Biochemist: The target is an ArsR family transcriptional regulator from Dictyoglomus: MPKKENYTALSDEALQNMSDILKILAHPLRIKLIFILAQNSATVSDLLKILNVRQPNLSQHLTLLKRVKLLKTKREGKSVYYQLSHPEIRDLLESINEITKEIQR

The starting design is an 86-residue minibinder: DDSEFKAALLKELEALGLNLEESMNYAVDTIGKYFGMSEKEIESFRKYVFREAAKFPEDFKDPGFTLEVLVTYVDDTYFFFLEAIQ

Co-folded model of the target and the binder:
Amino acid sequence: MPKKENYTALSDEALQNMSDILKILAHPLRIKLIFILAQNSATVSDLLKILNVRQPNLSQHLTLLKRVKLLKTKREGKSVYYQLSHPEIRDLLESINEITKEIQR
Amino acid sequence: DDSEFKAALLKELEALGLNLEESMNYAVDTIGKYFGMSEKEIESFRKYVFREAAKFPEDFKDPGFTLEVLVTYVDDTYFFFLEAIQ
């Protein structure tokens, strides 16, 4: 059960941590990455094909998402799969998507 | 889970103050050894990494291509290299 205390009790550190995640989410490619990985984990090869981007550019986006601990990797044999650390982040982004649709109505 | 290894590699790179090419060489050596490559295999891996990187010269000049990104890039490229030598 979430705490019912008012949000004015949030520490500066908590606010900064939330801000850092939101800044990382504020990019169309990173949003798309999260939706892709919410369906299935994927190799870098899969992601490059789906996103049609250059590998060094994808590495930048993957690094940013890993820094805020939204992605992790899992090794299976000679392959490495990227996956969401916190799949509930998809629900947050979907809520934002619904808000954008209401704004555009 | 290789996250502690990669964090240690990043801290080493930050301390060494190397340029991009030197940093990539260091990462190739360190990652290659971590995954059990011989010296000969590491040299093949090095050639592969630099050949692939040469395809995107402007991306490596981007200020957003940090040492942390370099570690991700070389680590991901290791798995491409394994596929290429099969």

What does the site look like?

Structural biologist: It includes a helical stretch of the target carrying Q55, P56, S59, T63, K66 and R67, with R54 just before it. V44 and S45 lie on another helix, and R75, K78 and Y82 on the strands and their loop. The binder covers this positively charged surface mainly with helix 5. All structures and binding effects here are predictions, not measurements, and may be mistaken.

Biochemist: With the start as our baseline, what happens to binding if we go with F35Q and D76V?

Structural biologist: It is predicted to get much weaker. Binder F35, in helix 2, rests against target R75, while D76, in helix 5, touches target V44 and hydrogen-bonds to target Y82. Valine cannot make that bond, but the design has no reliable placement, and either edit could be responsible.

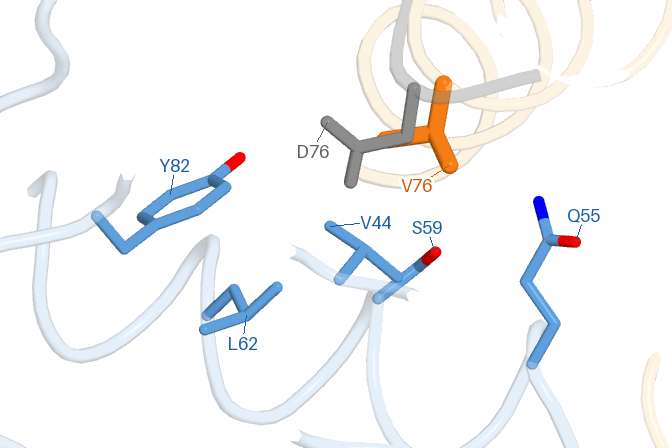
D76V near target V44 and Y82, with the old side chain gray, the new one orange and target residues blue. Dashes in these pictures mark polar contacts in a single prediction; only those that persist from model to model count as bonds in the text.

Biochemist: Is D59Q favourable or unfavourable?

Structural biologist: Strongly unfavourable, by prediction. Binder D59, in helix 4, lies against target R54 and P56 and forms a salt bridge with the arginine. No convincing complex emerges with neutral glutamine, which suggests that the charge pair matters.

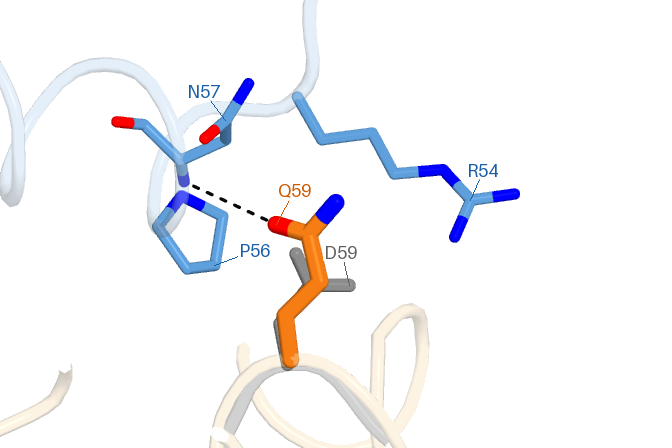
D59Q beside target R54, P56 and N57.

Biochemist: Is binding lower or higher after F65V and Q86A?

Structural biologist: Predicted binding is far lower. Both are binder loop residues: F65 covers target P56, whereas Q86 only grazes target K78. Losing the ring against proline seems the likelier cause, though the edits are not separated and the new arrangement is uncertain.

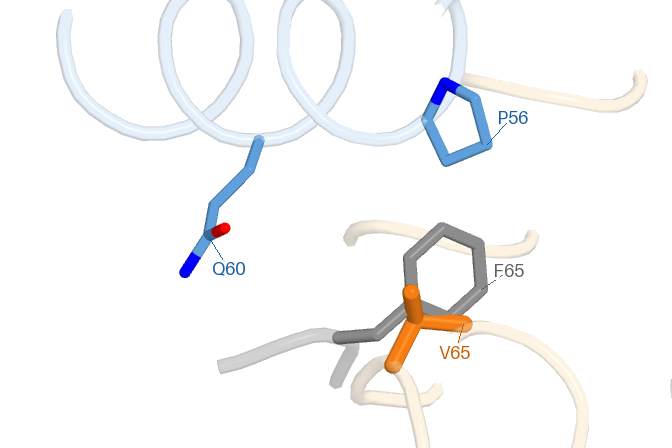
F65V with target P56 and Q60.

Biochemist: Before I put V69H and T72E on the order sheet, do they hurt binding?

Structural biologist: Yes, it is expected to suffer badly. On binder helix 5, V69 fits against target S59, Q60 and T63, and T72 hydrogen-bonds to target T63 and K66. Larger side chains may not fit so close to that helix, but there is no dependable structure to confirm it.

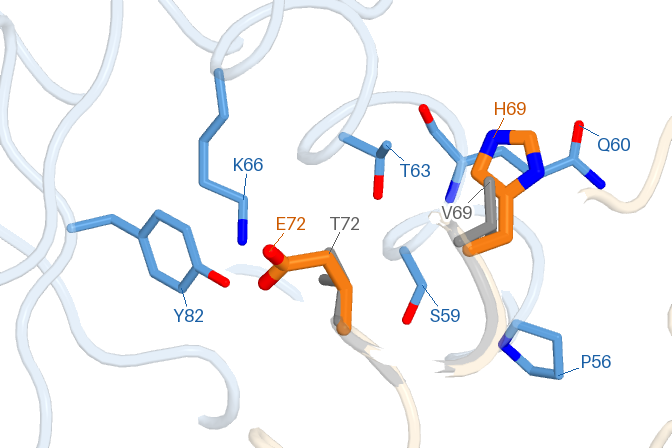
V69H and T72E laid onto the baseline pose, near target S59, Q60, T63 and K66.

Biochemist: What happens with F65Y and D76E?

Structural biologist: Computed binding gets much weaker. Binder Y65 keeps target P56 and adds Q60. Binder E76 still touches target V44, but hydrogen-bonds to S59 instead of Y82. Binder T72 also loses its packing against target S59 and its bond to K66. Keeping the charge at 76 does not preserve the polar network here.

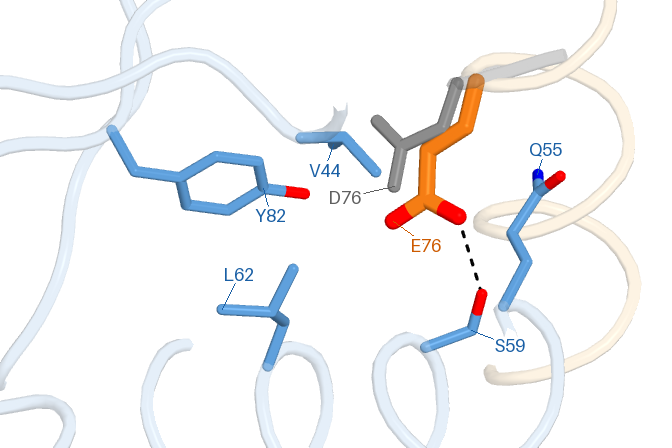
D76E among target V44, S59 and Y82.

Biochemist: Would you call E68Q favourable or unfavourable?

Structural biologist: Very unfavourable in the prediction. Binder E68, in helix 5, touches target T63 and pairs with target R67. Glutamine is about the same size but uncharged, so the missing salt bridge probably explains why the design finds no well-defined position.

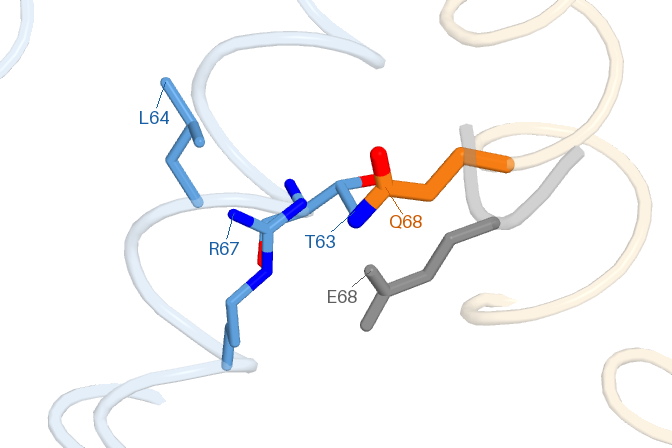
E68Q superimposed on the baseline pose, beside target T63 and R67.

Biochemist: Is binding lower or higher after K6Q and D75M?

Structural biologist: Much higher, as modelled. Binder K6, in helix 1, puts a positive charge near target K66, and Q6 replaces that repulsion with a hydrogen bond. Binder position 75, in helix 5, has no consistent target contact before or after. The contacts point to K6Q, but D75M may contribute. Both carry forward into the new baseline.

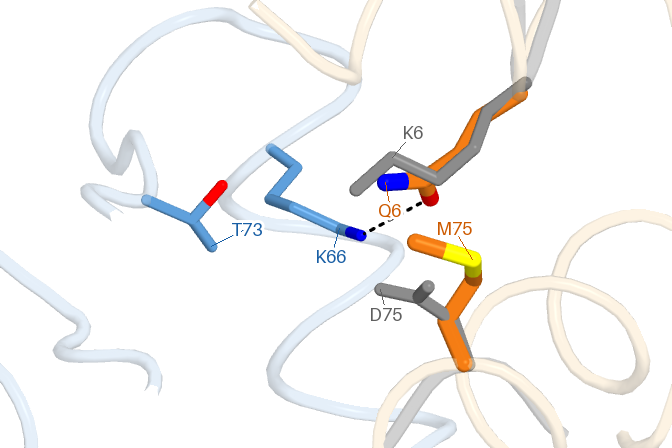
K6Q and D75M with target K66 and T73.

Biochemist: Would adding D59W and L82Y hurt binding?

Structural biologist: Yes, the predicted loss is large. Binder W59 touches target P56, N57 and Q60 but gives up the R54 salt bridge. Binder position 82, in helix 5, keeps its contact with target K78, while binder F79 loses target K78 and S79. The added bulk apparently cannot make up for these losses.

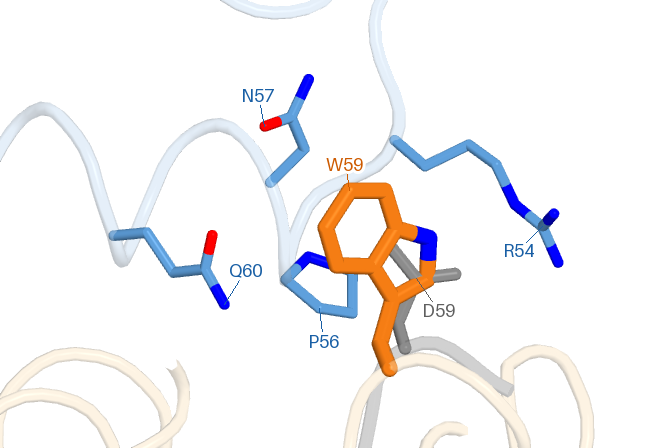
D59W near target R54, P56, N57 and Q60.

Biochemist: What happens if we go with F35E and D76I?

Structural biologist: Binding is predicted to weaken. Binder E35 gains a salt bridge with target R75. However, binder I76 sits against target V44 and Q55 without the Y82 hydrogen bond, and binder T72 loses its bond to target K66. Those losses plausibly outweigh the new charge pair.

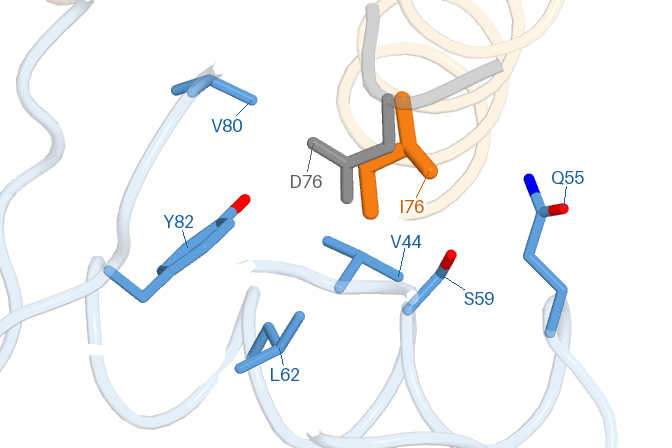
D76I beside target V44, Q55 and Y82.

Biochemist: Is D76R on its own favourable or unfavourable?

Structural biologist: Computed to be strongly unfavourable. The short acid that bonds to target Y82 becomes a long, positive side chain facing an already positive surface. Size or charge could be at fault, since the resulting complex is too uncertain to read.

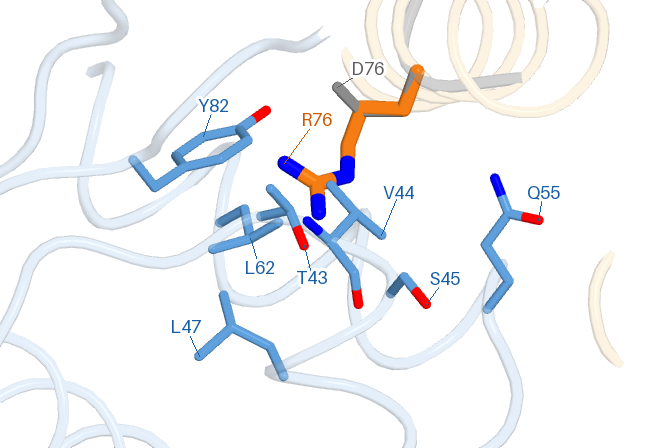
D76R overlaid on the baseline pose, among target V44, Q55 and Y82.

Biochemist: Lower or higher after F56P and F79M?

Structural biologist: Far lower, by prediction. Binder F56, in a loop, leans on target R54 and P56. Binder F79, in helix 5, spreads across target R75, K78, S79 and V80. Both rings disappear, and proline may also reshape the loop. No trustworthy placement remains to tell these effects apart.

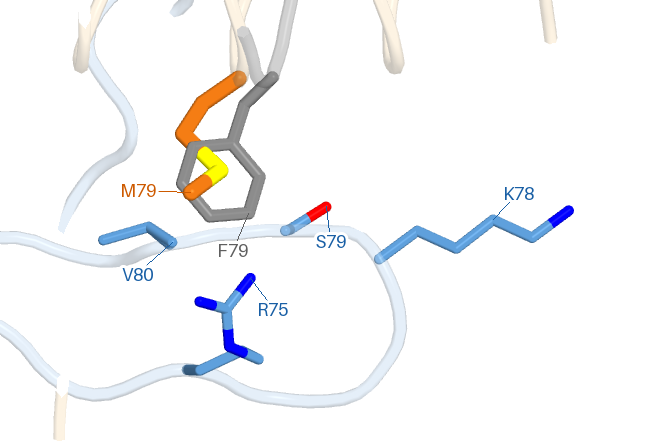
F79M with target R75, K78, S79 and V80.

Biochemist: Before I order F56R with D59A, does that pair hurt binding?

Structural biologist: Yes, modelled binding suffers. Binder R56 still touches target R54, but brings like charges together. Binder A59 keeps only target P56 and loses the salt bridge. Binder Y73 gains a backbone hydrogen bond with target Q55, seemingly too little to offset the poorer charge match.

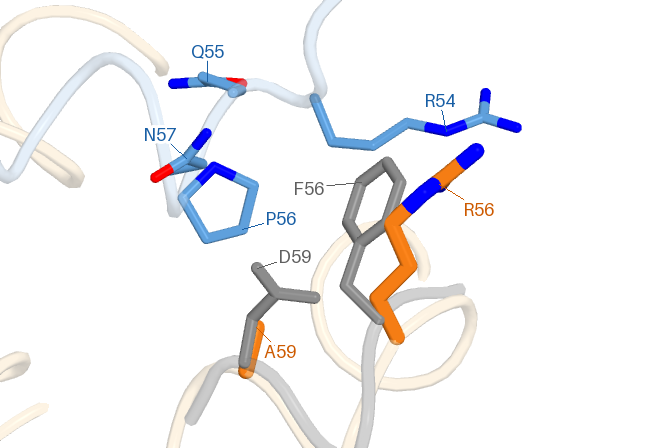
F56R and D59A around target R54 and P56.

Biochemist: What do Y73N and D76T do to binding?

Structural biologist: It is expected to get much weaker. Binder Y73, in helix 5, lies across target Q55, P56 and S59, and asparagine offers far less surface. Threonine at binder position 76 may also miss target Y82. Both explanations are inferences from the baseline, because this design has no clear binding geometry.

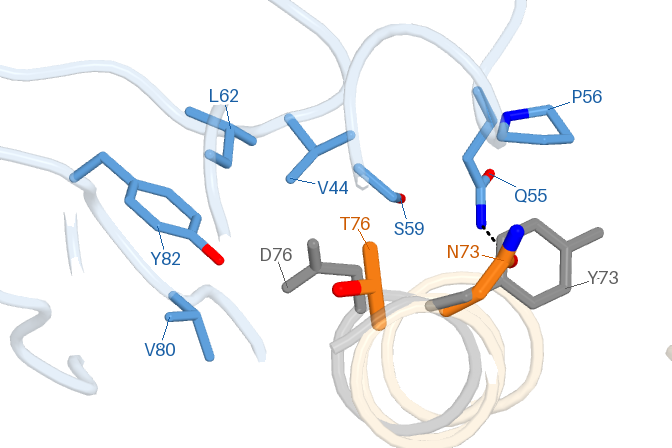
Y73N and D76T near target Q55, P56, S59 and Y82.

Biochemist: Are F65Y and T72S together favourable or unfavourable?

Structural biologist: Markedly unfavourable, as computed. Binder S72 keeps the hydrogen bond to target T63, but loses the bond to K66 and the baseline's packing against S59 and K66. Binder Q6 also lets go of target K66, and binder V69 of target S59.

There are gains: binder Y65 bonds to the backbone of target P56 and touches Q60, the binder's G64 backbone bonds to target Q60, and binder D76 bonds to target S59. Threonine's methyl group may matter more than these, although F65Y appears in two much weaker designs and could share the blame.

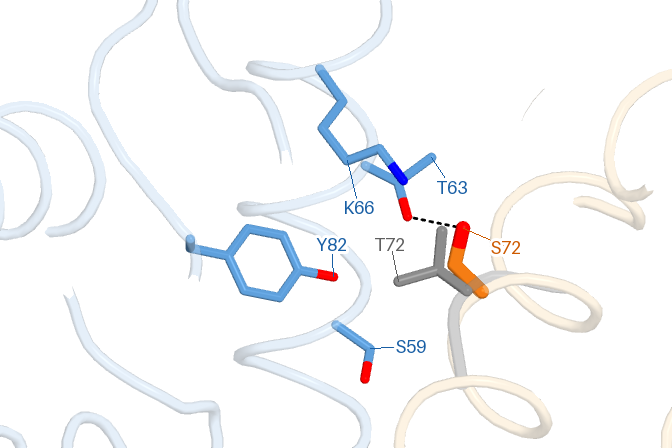
T72S beside target S59, T63 and K66.

Biochemist: Is binding lower or higher after D76L and T77H?

Structural biologist: The prediction is far lower. In the baseline, these binder helix 5 neighbours hydrogen-bond to target Y82 and Q55, respectively. Leucine cannot make the first bond, and histidine may be too bulky for the second. Where this design would sit is unresolved.

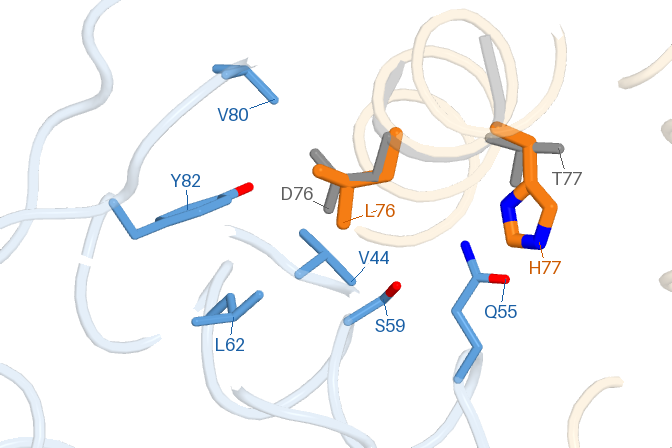
D76L and T77H laid onto the baseline pose, near target V44, Q55 and Y82.

Biochemist: Before F80L goes on the order sheet, does it hurt binding?

Structural biologist: No, it is actually predicted to help. Binder L80, in helix 5, keeps target V44, S45 and Q55 while giving up L48, and binder E83 gains a hydrogen bond to target S45. The smaller side chain may let this end of the helix settle better. The edit joins the baseline.

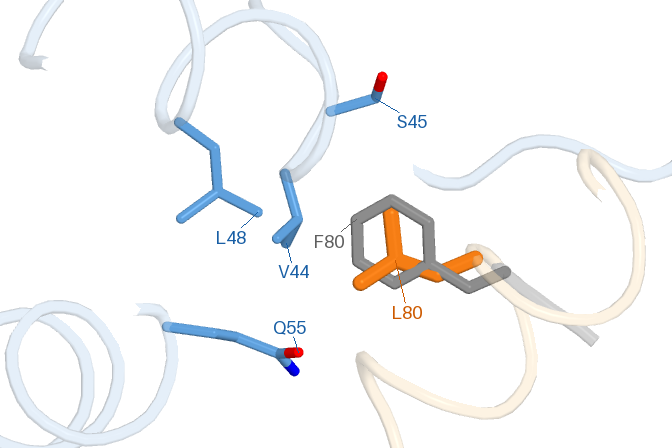
F80L among target V44, S45, L48 and Q55.

Biochemist: Which design comes out best overall?

Structural biologist: The one carrying K6Q, D75M and F80L. It has a confidently modelled interface and is predicted to bind far better than the start: DDSEFQAALLKELEALGLNLEESMNYAVDTIGKYFGMSEKEIESFRKYVFREAAKFPEDFKDPGFTLEVLVTYVMDTYFLFLEAIQ

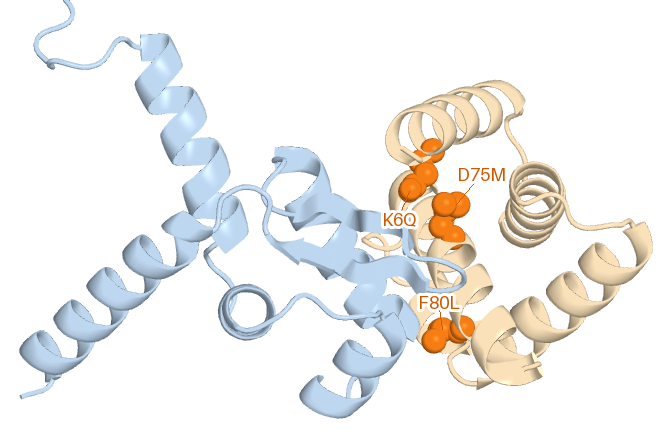
The final complex, with the target pale blue, the binder pale orange and side chains that differ from the start as orange spheres.

Biochemist: So what does this target want from a binder?

Structural biologist: The predictions favour acids facing its arginines, with binder D59 at target R54 and binder E68 at target R67, and a neutral hydrogen-bonding residue at binder position 6, near target K66. Along binder helix 5, they favour compact side chains: V69 for packing, T72 for target T63 and K66, D76 for target Y82, and T77 for target Q55.

Around these, the best design keeps aromatic rings, with binder F56, F60, F65 and Y73 surrounding target P56, and binder F79 on the strands. At binder position 80, leucine is preferred to phenylalanine. Single edits support the choices at 59, 68, 76 and 80, while the rest rely on paired edits or contacts alone.

The predictions argue against neutralising those interface acids, placing positive charge near target R54 or K66, or trading the hydrogen bonds of binder T72 and D76 for extra contacts elsewhere.